# Reading an Antibody Interface, One Mutation at a Time

The target is an anti-sigma factor antagonist from Balneolales, and the chain shown may be only one domain of it. The binder is an antibody Fv, a heavy-chain and a light-chain variable domain. Every structure and every change in binding described here comes from a prediction model; none was measured in a laboratory.

Target: MKLDLQQNEDYALLTPHASKLDSTVAPDLKSNIILLGNTFDTGGLIINLENVEFADSSGLSALLLAFRMYRDSGRTLVLCCLQERVQKLLDISQLTNSFIIKERLDEAIEVFTAYESDDDEDADDDDDF

Starting design: VH: QVQLQQPGTDLVKPGASVKLSCKASGYTSGIDLMHWVKQRPGQGLEWIGNIFPNIDFINQNEKFKNKATLTVDKSSSTAYMHLSSLTSEDSAVYYCAILVDWILYWGQGTTLTVSS VL: DIVMTQSQKFMSTSVGDRVSVTCKASQNIRSYFAWYQQKPGQSPKALIYSASNRASGVPDRFTGSGSGTDFTLTISDVQSEDLTEYFCEQLYNSLTTFGGGTKLEIK

The predicted pose of the binder on its target:
């Protein structure tokens, strides 16, 4: 399974190339998530699903592995760029509110790069996500 | 199509435990979310929790955290709900239901009677 | 938790009437919403999924409408077998919740 991995201090960005997250690719995806979670234990994870058109229970189990690993360690997981069938999978599995989901990659990156919002007239010392 | 088989009745004594079963058939995707729902006589529907049969992941109503334990036997395609420390408040019909393509398909329910 | 409210527990109607059952969600749930029919002694049966789509085998007289927070089940030309109980459900998040139910009774 081919994928792109980019990493900085705040997050890793994992972009699978597969169009289907099924039993033929899910083990490799899980292995990469486990490796990242163990070797980059201070930052978050973005999984960019822009190439993924379909996922079955094997693909879903890989996403839930990432969810459990990052939640249990107090780290942030973001999914982004979901196509219709993958969004439907999460919807019918009642998992949409379990994940942080962004429509675009730049929105997912913003979760880890705090900005002071000009729209927030009651701004305090906290940075936005 | 999708079918869920549940035993029709079970009679148990207070303080005992029971394991309710729900066998699924007629569906092959493996991403089915299995729900458990309680309905006391003349009352509404109360969600207990759900489980992914092929994934080690459970969501549960906090009210039932210490009452119900959800498991699955993948080899027999059977979901189980273990109810402990039974009281008369546990007398109800217990449904399993499976979510397939936005539609919840219901079993016929098991009527549990907790009688002294 | 998302609270689903069916404000009328009982409604009186007659065969041939048009009746509407309502359900209100405590927050925007878009169209992650379903209607169920339950006859005495039976398990619930799906009527409407995704707020407006009839489940297989459901007669045309049943129509679901609404999105967001306000949802309606309309039964046109009520039949005697329709004089039973109806539940709404949200499927928006991992904690599924049901409305309290609305029982249609003969006037």
């Amino acid at each position: 399974m081919k994928l792109d991995l980019q990493q900085n201090e705040d997050y890793a960005l994992l972009t699978p190339h597969a169009s289907k997250l099924d039993s033929t690719v899910a083990p490799d995806l899980k292995s990469n998530i486990i490796l990242l979670g163990n070797t980059f234990d201070t930052g978050g994870l973005i999984i960019n699903l822009e190439n993924v058109e379909f996922a079955d229970s094997s693909g879903l189990s890989a996403l839930l592995l990432a969810f459990r690993m990052y939640r249990d360690s107090g780290r942030t997981l973001v999914l982004c760029c979901l196509q219709e069938r993958v969004q439907k999978l999460l919807d019918i599995s009642q998992l949409t509110n379990s994940f942080i989901i962004k429509e675009r990659l730049d929105e997912a990156i913003e979760v880890f790069t705090a900005y002071e919002s000009d729209d927030d007239e009651d701004a305090d010392d906290d940075d936005d996500f | 199509q999708v079918q869920l088989q549940q035993p029709g009745t079970d009679l148990v004594k207070p303080g005992a435990s029971v394991k309710l079963s729900c066998k699924a058939s007629g569906y092959t995707s493996g991403i089915d979310l299995m729900h458990w729902v309680k309905q006391r006589p003349g009352q509404g529907l109360e969600w207990i929790g759900n489980i992914f049969p092929n994934i080690d992941f459970i969501n549960q109503n906090e009210k039932f955290k210490n009452k119900a334990t959800l498991t699955v036997d993948k080899s027999s395609s059977t979901a189980y709900m273990h109810l402990s420390s039974l009281t008369s408040e546990d007398s109800a019909v217990y449904y399993c239901a499976i979510l397939v393509d936005w539609i919840l398909y219901w079993g016929q329910g098991t009527t549990l009677t907790v009688s002294s | 938790d998302i609270v689903m409210t069916q404000s009328q527990k009982f409604m009186s109607t007659s065969v041939g009437d048009r009746v509407s059952v309502t359900c209100k969600a405590s927050q925007n749930i878009r169209s992650y919403f379903a209607w169920y029919q339950q006859k005495p002694g039976q398990s619930p049966k799906a009527l409407i999924y995704s707020a407006s789509n009839r489940a297989s085998g459901v007669p045309d007289r049943f129509t679901g409408s609404g999105s967001g927070t306000d949802f309606t089940l309309t039964i046109s030309d009520v039949q005697s077998e329709d004089l039973t109980e109806y539940f709404c459900e949200q499927l928006y998040n991992s904690l599924t919740t049901f409305g309290g139910g609305t029982k249609l009774e003969i006037k």

Residues are numbered sequentially along each chain, not by an antibody scheme. How does the starting design sit? In the model, the heavy chain covers two helical stretches of the target. Its I31, F52, I55 and F57 rest against a greasy strip that includes the target's L60, L64, I92 and L95, while the backbone of heavy-chain D56 hydrogen-bonds to the target's R68. The light chain holds the far edge: Y92 and N93 make backbone hydrogen bonds to the target's N97 and Q94, and the T96 side chain bonds to Q94 as well.

Each variant below carries one or more mutations and is compared with the parent, the best design so far.

## Heavy-chain W102F with light-chain L91R

Problem: Both mutations fall in third CDR loops. One trades a large aromatic ring for a smaller one, the other a greasy side chain for a long, charged one. What happens to binding?

Solution: Computed binding goes up, and this variant becomes the parent. Heavy-chain W102 only grazed the target's D91, whereas F102 lies against K88, D91 and I92. Light-chain L91 had little contact with Q94, and R91 now rests on it. Heavy-chain F52 also reaches L60. The smaller ring may simply fit better here, but the two mutations came together, so neither can claim the gain.

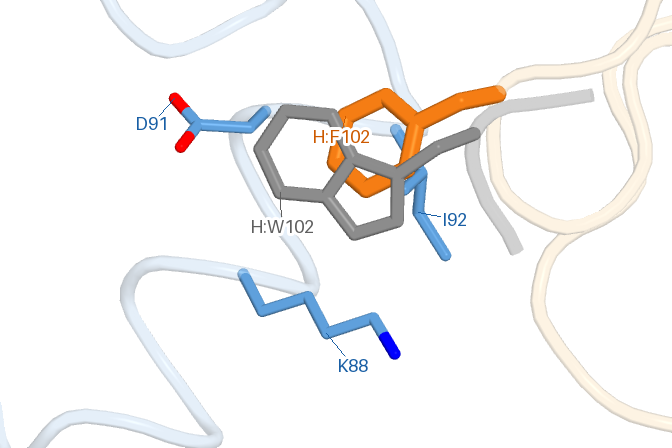
Close-up of heavy-chain W102F and the target's K88, D91 and I92, with the old side chain gray, the new one orange and the target blue. In every panel, a dashed line is a polar contact in that particular model; the discussion ignores those that don't recur across predictions.

## Heavy-chain F52K with heavy-chain F57W

Problem: CDR-H2 carries two phenylalanines. Suppose one becomes a lysine and the other a larger aromatic. Does the loop hold?

Solution: Computed binding is essentially unchanged, and the parent stays. F52 touches L60, L64, S93 and L95 on the target; K52 keeps only L60 and S93. F57 touches L64, F67 and R68; W57 gives up F67 but gains L95. Perhaps the broad tryptophan makes up for what the lysine loses, though the pair cannot show this.

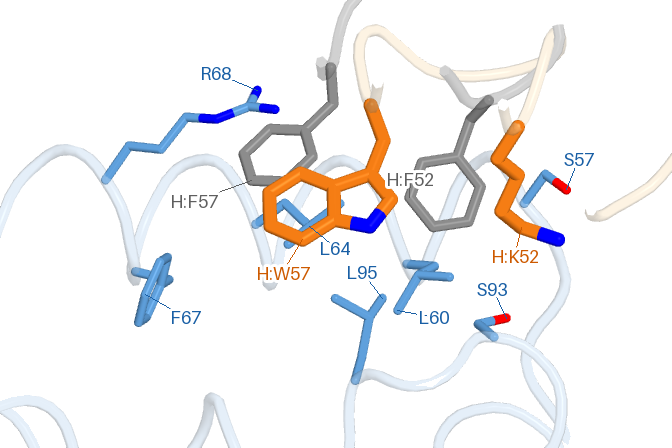
Close-up of heavy-chain F52K and F57W with the target's S57, L60, L64, F67, R68, S93 and L95.

## Light-chain Y32R

Problem: Y32 sits in CDR-L1, near an acidic patch of the target. Arginine is positively charged. Is it an improvement?

Solution: The variant is far less likely to bind, by the model, and the parent stays. Y32 hydrogen-bonds to the target's D91. With R32 the model finds no reliable placement for the binder, so there are no new contacts to compare. Opposite charge alone evidently does not replace the tyrosine in this prediction; the contacts do not say why.

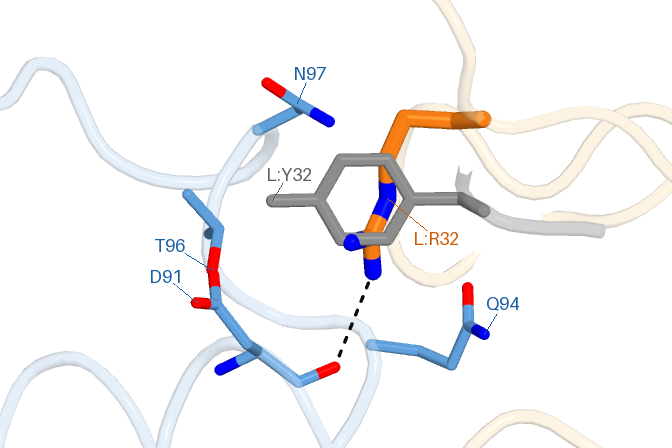
Close-up of light-chain Y32R with the target's D91, Q94, T96 and N97.

## Light-chain R30N, R91L and T96S

Problem: Three light-chain mutations arrive at once, one in CDR-L1 and two in CDR-L3. Each shortens a side chain, and two of them remove a positive charge. Can the light chain afford it?

Solution: This triple variant is expected to reduce affinity severely, so it is set aside. In the parent, R30 has slight contact with the target's N97, R91 lies against Q94, and T96 hydrogen-bonds to Q94. The variant gets no dependable pose. Leucine at 91 was already present in the starting design, which did dock, so it is unlikely to be the whole cause.

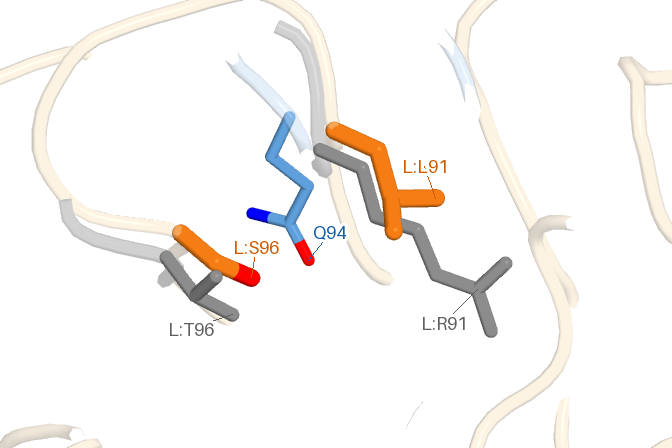
Close-up of light-chain R91L and T96S near the target's Q94, with the variant laid onto the earlier design's pose.

## Heavy-chain F102E

Problem: Position 102 in CDR-H3 now holds phenylalanine. What if a negatively charged glutamate takes its place?

Solution: There is no real change in computed binding, and the parent is kept. F102 covers the target's K88, D91 and I92, while E102 only brushes K88 and I92. The neighboring heavy-chain D101 also loses its salt bridge with K88, and I31 picks up D56. Glutamate's attraction to the positively charged K88 may offset some of the lost contact.

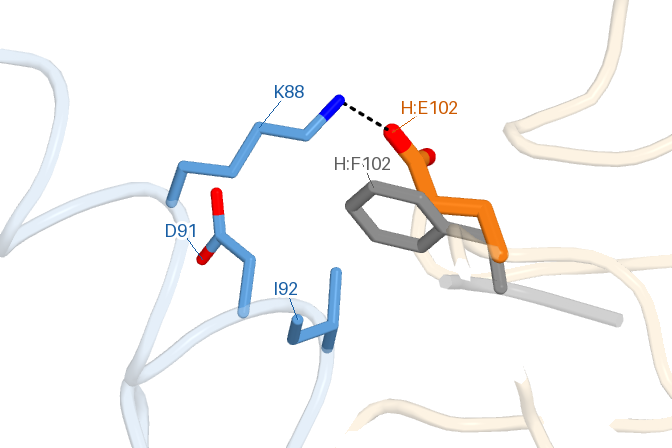
Close-up of heavy-chain F102E with the target's K88, D91 and I92.

## Heavy-chain L33V and D56E with light-chain Y92L

Problem: One mutation trims a greasy side chain in CDR-H1, one lengthens an acid in CDR-H2, and one removes an aromatic ring from CDR-L3. How much does the interface notice?

Solution: Computed binding falls steeply, and the parent stands. There, L33 rests on the target's Q94, D56 lightly touches R68, and Y92 both contacts N97 and bonds to it through its backbone. The model cannot place this variant with any confidence. Nothing here separates the three mutations.

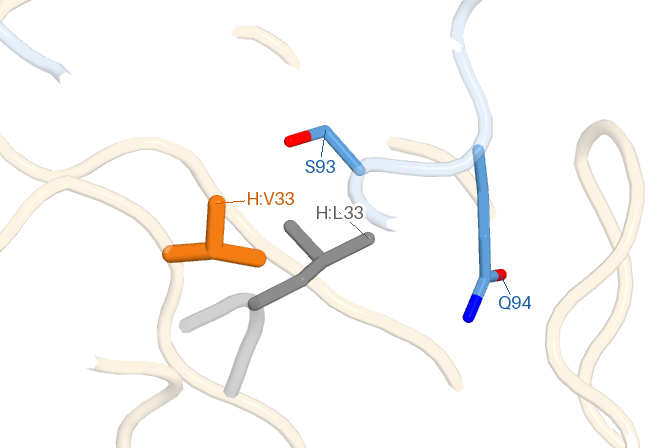
Close-up of heavy-chain L33V with the target's S93 and Q94.

## Heavy-chain P53L

Problem: P53 lies in CDR-H2. Leucine is more flexible and exposes more greasy surface. Does it matter?

Solution: This variant is more likely to bind, by the model, and becomes the parent. Yet neither P53 nor L53 keeps a steady contact with the target. The one recorded gain is nearby, where heavy-chain I55 now reaches L64. Relief from proline's stiffness might help the loop settle, but the contacts alone do not explain the result.

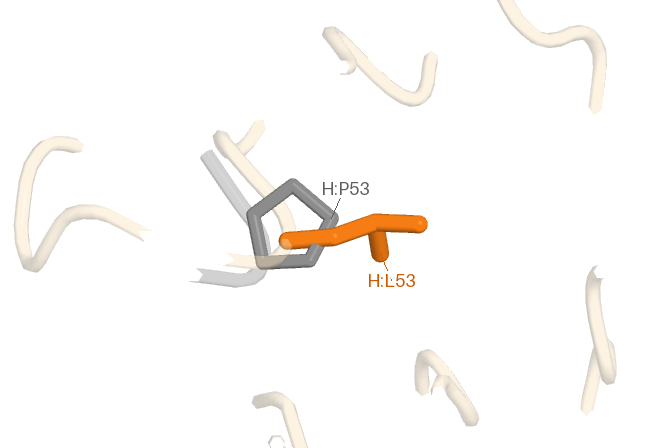
Close-up of heavy-chain P53L, with no target residue close enough to be drawn.

## Heavy-chain I55V and F57L with light-chain Y92L

Problem: Two greasy CDR-H2 side chains shrink, and the aromatic ring at light-chain 92 becomes leucine. The character stays oily throughout. Is that enough?

Solution: The prediction drops sharply, and the parent remains. I55 nestles among the target's S57, L60, S61 and L64; F57 meets L64 and F67; Y92 holds N97. No trustworthy pose survives the three mutations. Lost bulk is a reasonable suspicion, but the blame cannot be divided.

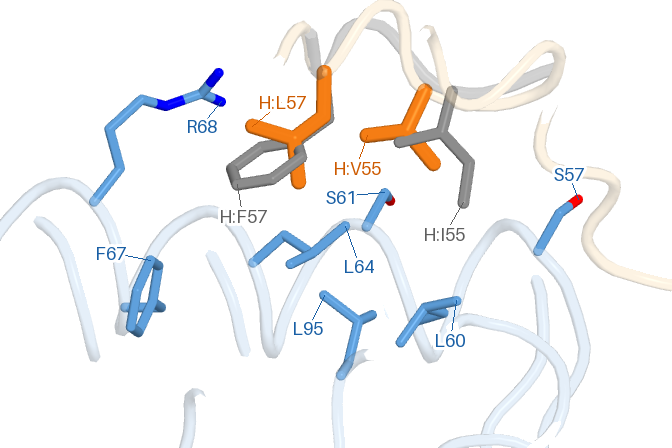
Close-up of heavy-chain I55V and F57L with the target's S57, L60, S61, L64, F67, R68 and L95, the variant laid onto the earlier design's pose.

## Light-chain Y92Q

Problem: Now light-chain 92 changes by itself, from tyrosine to glutamine. Glutamine is polar, and so is the target's N97. Are they a match?

Solution: Affinity is expected to suffer heavily, and the parent is unchanged. Y92 lies against N97 and makes a backbone hydrogen bond to it; with Q92 the model settles on no reliable pose. This mutation stands alone, so the loss belongs to it. Since a polar side chain fails to stand in, the aromatic ring itself probably matters.

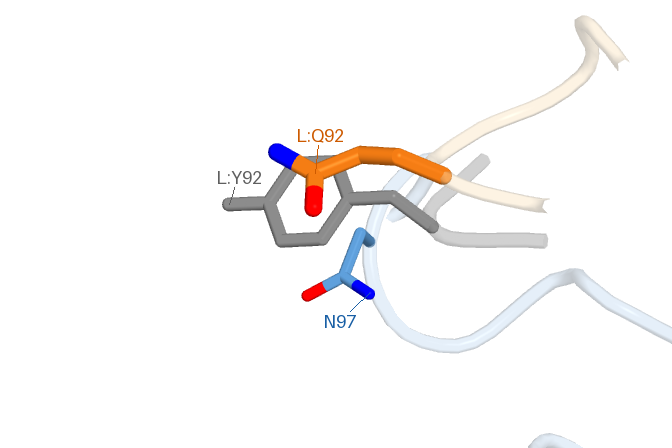
Close-up of light-chain Y92Q with the target's N97, the variant laid onto the earlier design's pose.

## Heavy-chain L99K with light-chain Y32L and S94A

Problem: A lysine enters CDR-H3, while two light-chain residues lose their hydroxyl groups. Where does the balance land?

Solution: Computed binding stays about level, so the parent is retained. L99 rests on the target's Q94; K99 hydrogen-bonds to Q94 and to the backbone of I92, and touches I92 too. L32 still contacts D91 but lacks the tyrosine's hydrogen bond. Meanwhile light-chain R30 forms a salt bridge with D91, A94 keeps its backbone bond to Q94, and heavy-chain I55 loses L64. The new polar contacts may offset the losses.

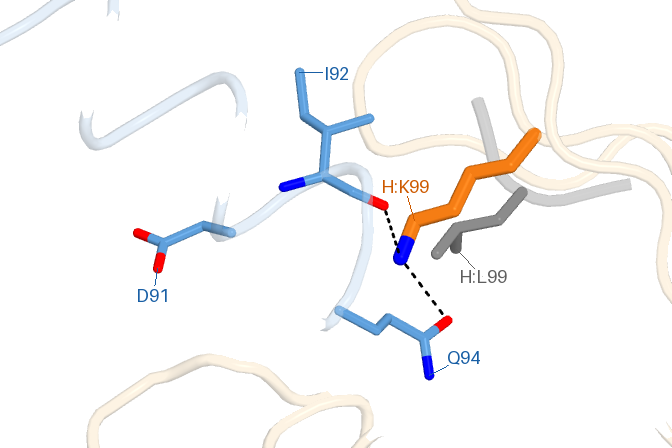
Close-up of heavy-chain L99K with the target's D91, I92 and Q94.

## Heavy-chain D101Q

Problem: D101 in CDR-H3 is an acid. Glutamine is polar and a little longer, but neutral. Can it do the same job?

Solution: Computed binding goes down, and the parent holds. D101 forms a salt bridge with the target's K88; neutral Q101 cannot, and it only skims K88 and I92. A new hydrogen bond from light-chain S94 to S98 does not rescue the prediction. Losing the charge pair is a likely reason, although F102E lost the same bridge without a net penalty.

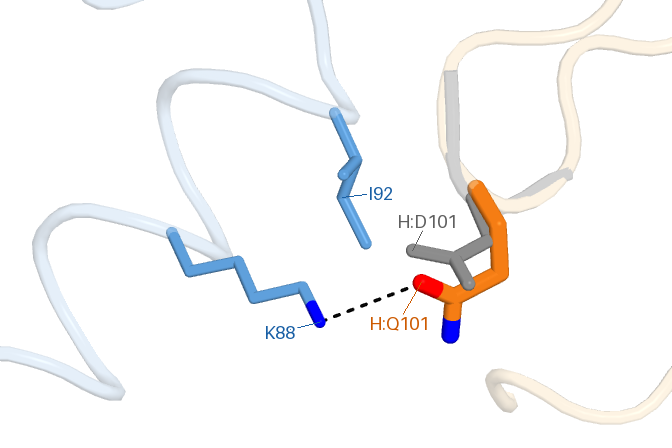
Close-up of heavy-chain D101Q with the target's K88 and I92.

## Heavy-chain L33Y with light-chain Y92F

Problem: L33 in CDR-H1 gains a ring and a hydroxyl, while light-chain Y92 loses only its hydroxyl. Do more polar options at 33 pay off?

Solution: The variant is less likely to bind, by the model, and the parent stays. Y33 reaches S93 as well as Q94 and hydrogen-bonds to the backbone of S93. F92 retains both the contact with N97 and the backbone bond. Heavy-chain F52 gains L64, but light-chain S94 loses its backbone bond to Q94. The contacts give no clear account of the drop.

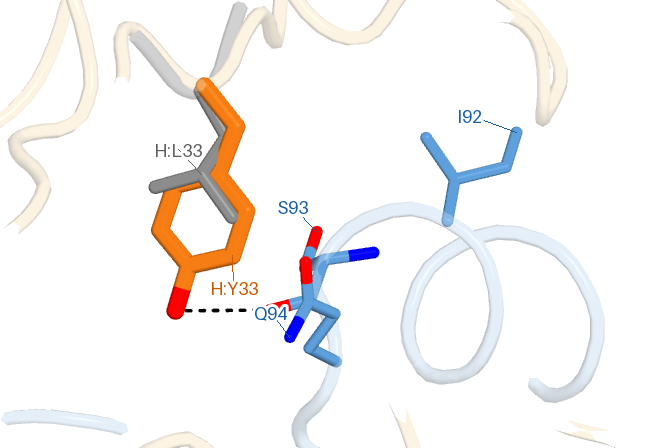
Close-up of heavy-chain L33Y with the target's I92, S93 and Q94.

## Heavy-chain L99M

Problem: Leucine and methionine are both greasy, but methionine is longer and more flexible. Does CDR-H3 care about the difference?

Solution: It does: affinity is expected to improve, and this variant is the new parent. L99 lay against the polar Q94, whereas M99 meets the greasy I92. Heavy-chain L33 adds a contact with S93, though light-chain S94 loses its backbone bond to Q94. The better match of greasy surfaces probably helps.

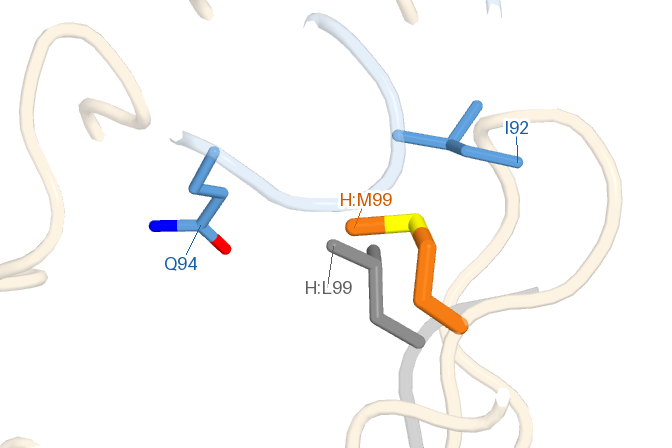
Close-up of heavy-chain L99M with the target's I92 and Q94.

## Heavy-chain I55V and F102R with light-chain Y92N

Problem: One mutation trims CDR-H2, one puts a positive charge in CDR-H3, and one replaces the CDR-L3 ring with a small amide. What does the model make of them?

Solution: Computed binding collapses, leaving the parent in place. I55 had touched S57, L60, S61 and L64; F102 had covered K88, D91 and I92; Y92 had held N97. No credible pose replaces them. Arginine near the like-charged K88 could be unfavorable, but the mutations are not separated.

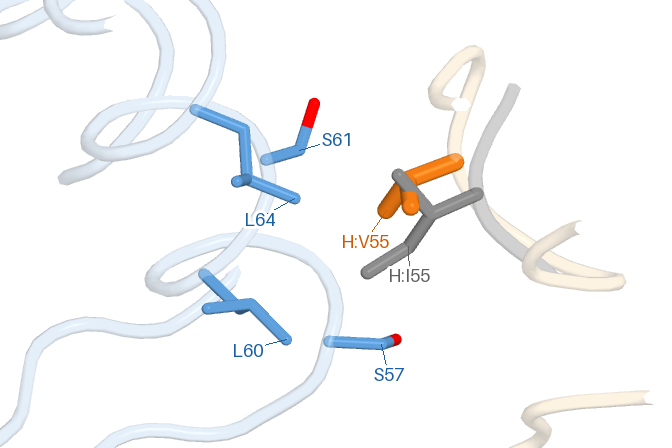
Close-up of heavy-chain I55V with the target's S57, L60, S61 and L64.

## Heavy-chain I31V with light-chain R30N

Problem: Both mutations are in first CDR loops. One removes a single carbon, the other a long positive charge. Are they losses?

Solution: The model favors this variant over its predecessor, so it becomes the parent. V31 keeps all the contacts of I31, with the target's S57, L60 and L89. R30 had only slight contact with N97, and N30 has none that lasts. Little that was useful is given up, but the contacts do not reveal where the gain comes from.

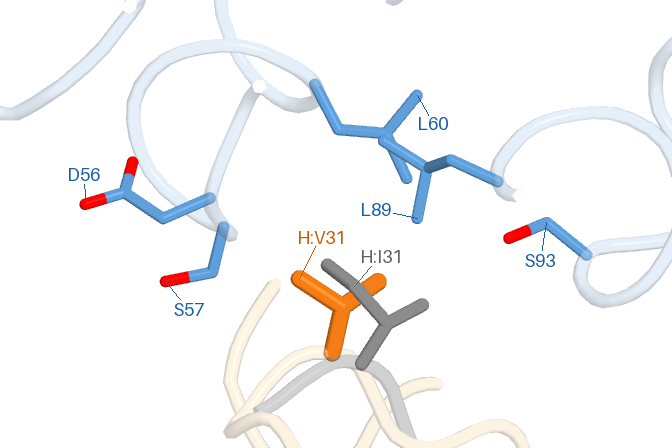
Close-up of heavy-chain I31V with the target's D56, S57, L60, L89 and S93.

## Heavy-chain G30P with light-chain N93S and S94A

Problem: A flexible glycine in CDR-H1 becomes rigid proline, and two CDR-L3 residues become smaller. How does the interface respond?

Solution: Computed binding rises again, and the parent is replaced. G30 had no lasting contact; P30 touches the target's F54, D56 and L89 and shares a backbone hydrogen bond with S57. S93 keeps the backbone bond to Q94, and A94 has light contact with Q94, L95 and S98. Elsewhere on the heavy chain, V31 gains I92, F52 gains L95, and N54 hydrogen-bonds to S57. Proline's added surface may contribute, though the three mutations share the result.

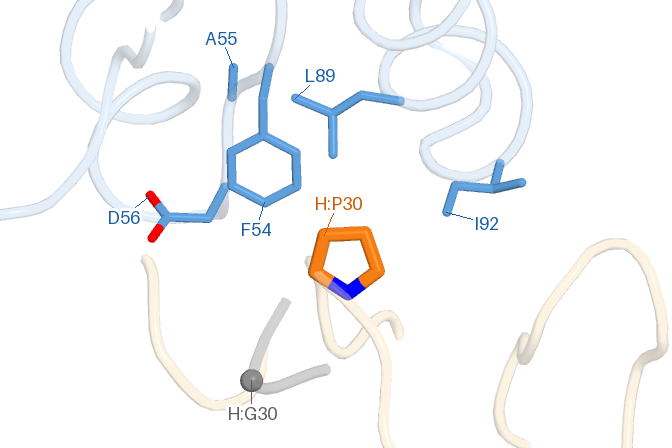
Close-up of heavy-chain G30P with the target's F54, A55, D56, L89 and I92, the old binder laid onto the new pose.

## Light-chain Y32M with light-chain S93P

Problem: Tyrosine gives way to a greasy, flexible side chain in CDR-L1, and serine to proline in CDR-L3. Can the light chain keep its grip?

Solution: Computed binding goes down by a wide margin, and the parent survives. Y32 hydrogen-bonds to the target's D91 and lies against it; M32 has only faint contact with D91, T96 and N97. S93 makes a backbone bond to Q94, which P93 loses. Methionine cannot replace the tyrosine's hydroxyl, and proline restricts backbone bonding, so both may contribute.

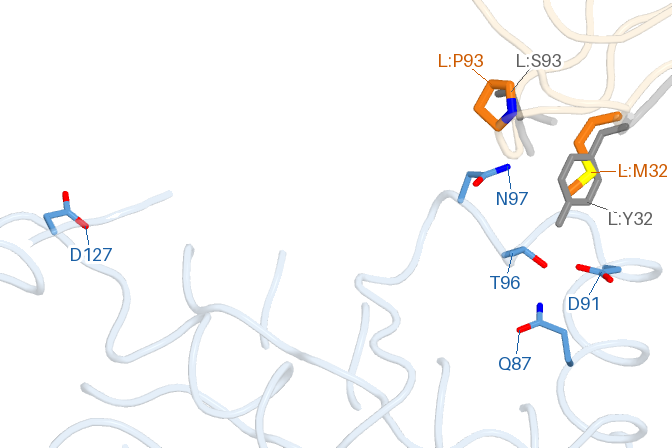
Close-up of light-chain Y32M and S93P with the target's Q87, D91, T96, N97 and D127.

## The best design

The overall best is the variant that added heavy-chain G30P with light-chain N93S and S94A. It also carries heavy-chain I31V, P53L, L99M and W102F, and light-chain R30N and L91R. Its predicted binding is far better than that of the starting design.

Final design: VH: QVQLQQPGTDLVKPGASVKLSCKASGYTSPVDLMHWVKQRPGQGLEWIGNIFLNIDFINQNEKFKNKATLTVDKSSSTAYMHLSSLTSEDSAVYYCAIMVDFILYWGQGTTLTVSS VL: DIVMTQSQKFMSTSVGDRVSVTCKASQNINSYFAWYQQKPGQSPKALIYSASNRASGVPDRFTGSGSGTDFTLTISDVQSEDLTEYFCEQRYSALTTFGGGTKLEIK

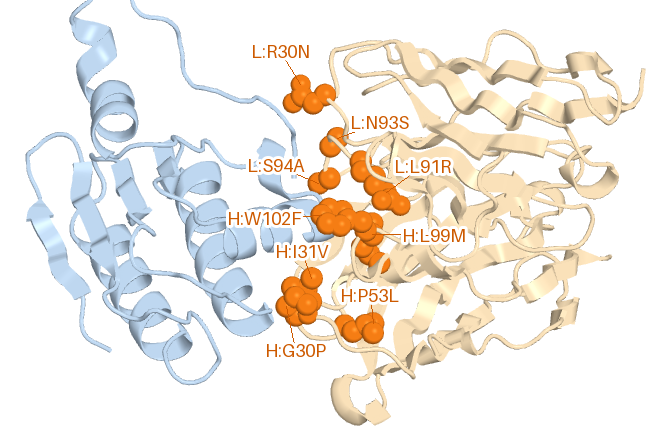
The whole final complex, target pale blue and binder pale orange, with the side chains that differ from the start as orange spheres.

## What this target wants from a binder

Where should a designer look first? The predictions favor an aromatic residue at light-chain 92, beside the target's N97. Glutamine alone fails there, and leucine and asparagine appear only in failing combinations. Phenylalanine keeps the contacts, but its one variant, shared with L33Y, is still predicted to be worse.

Tyrosine is the safest choice at light-chain 32, facing D91. Arginine alone fails badly and methionine fails in a pair, while leucine held level only alongside other mutations. At light-chain 93, a small residue that keeps the backbone bond to Q94 is favored, and proline looks risky.

On the heavy chain, the greasy strip around L60, L64, I92 and L95 calls for greasy side chains. I55 and F57 are best kept, since their smaller replacements appear only in failing combinations, and F52K held level only beside F57W. Methionine at 99 suits I92, and valine at 31 is compatible with a gain. Leucine at 33 remains the favored choice, though neither replacement was tested alone.

Near K88, an acid at heavy-chain 101 is favored over glutamine. Phenylalanine at 102 does well and glutamate is tolerated; arginine is doubtful, having been seen only in a failing trio. Proline at heavy-chain 30 brings new contacts, and leucine at 53 helps for reasons the contacts leave open. Above all, the predictions advise against disturbing the light-chain tyrosines to chase charge or polarity.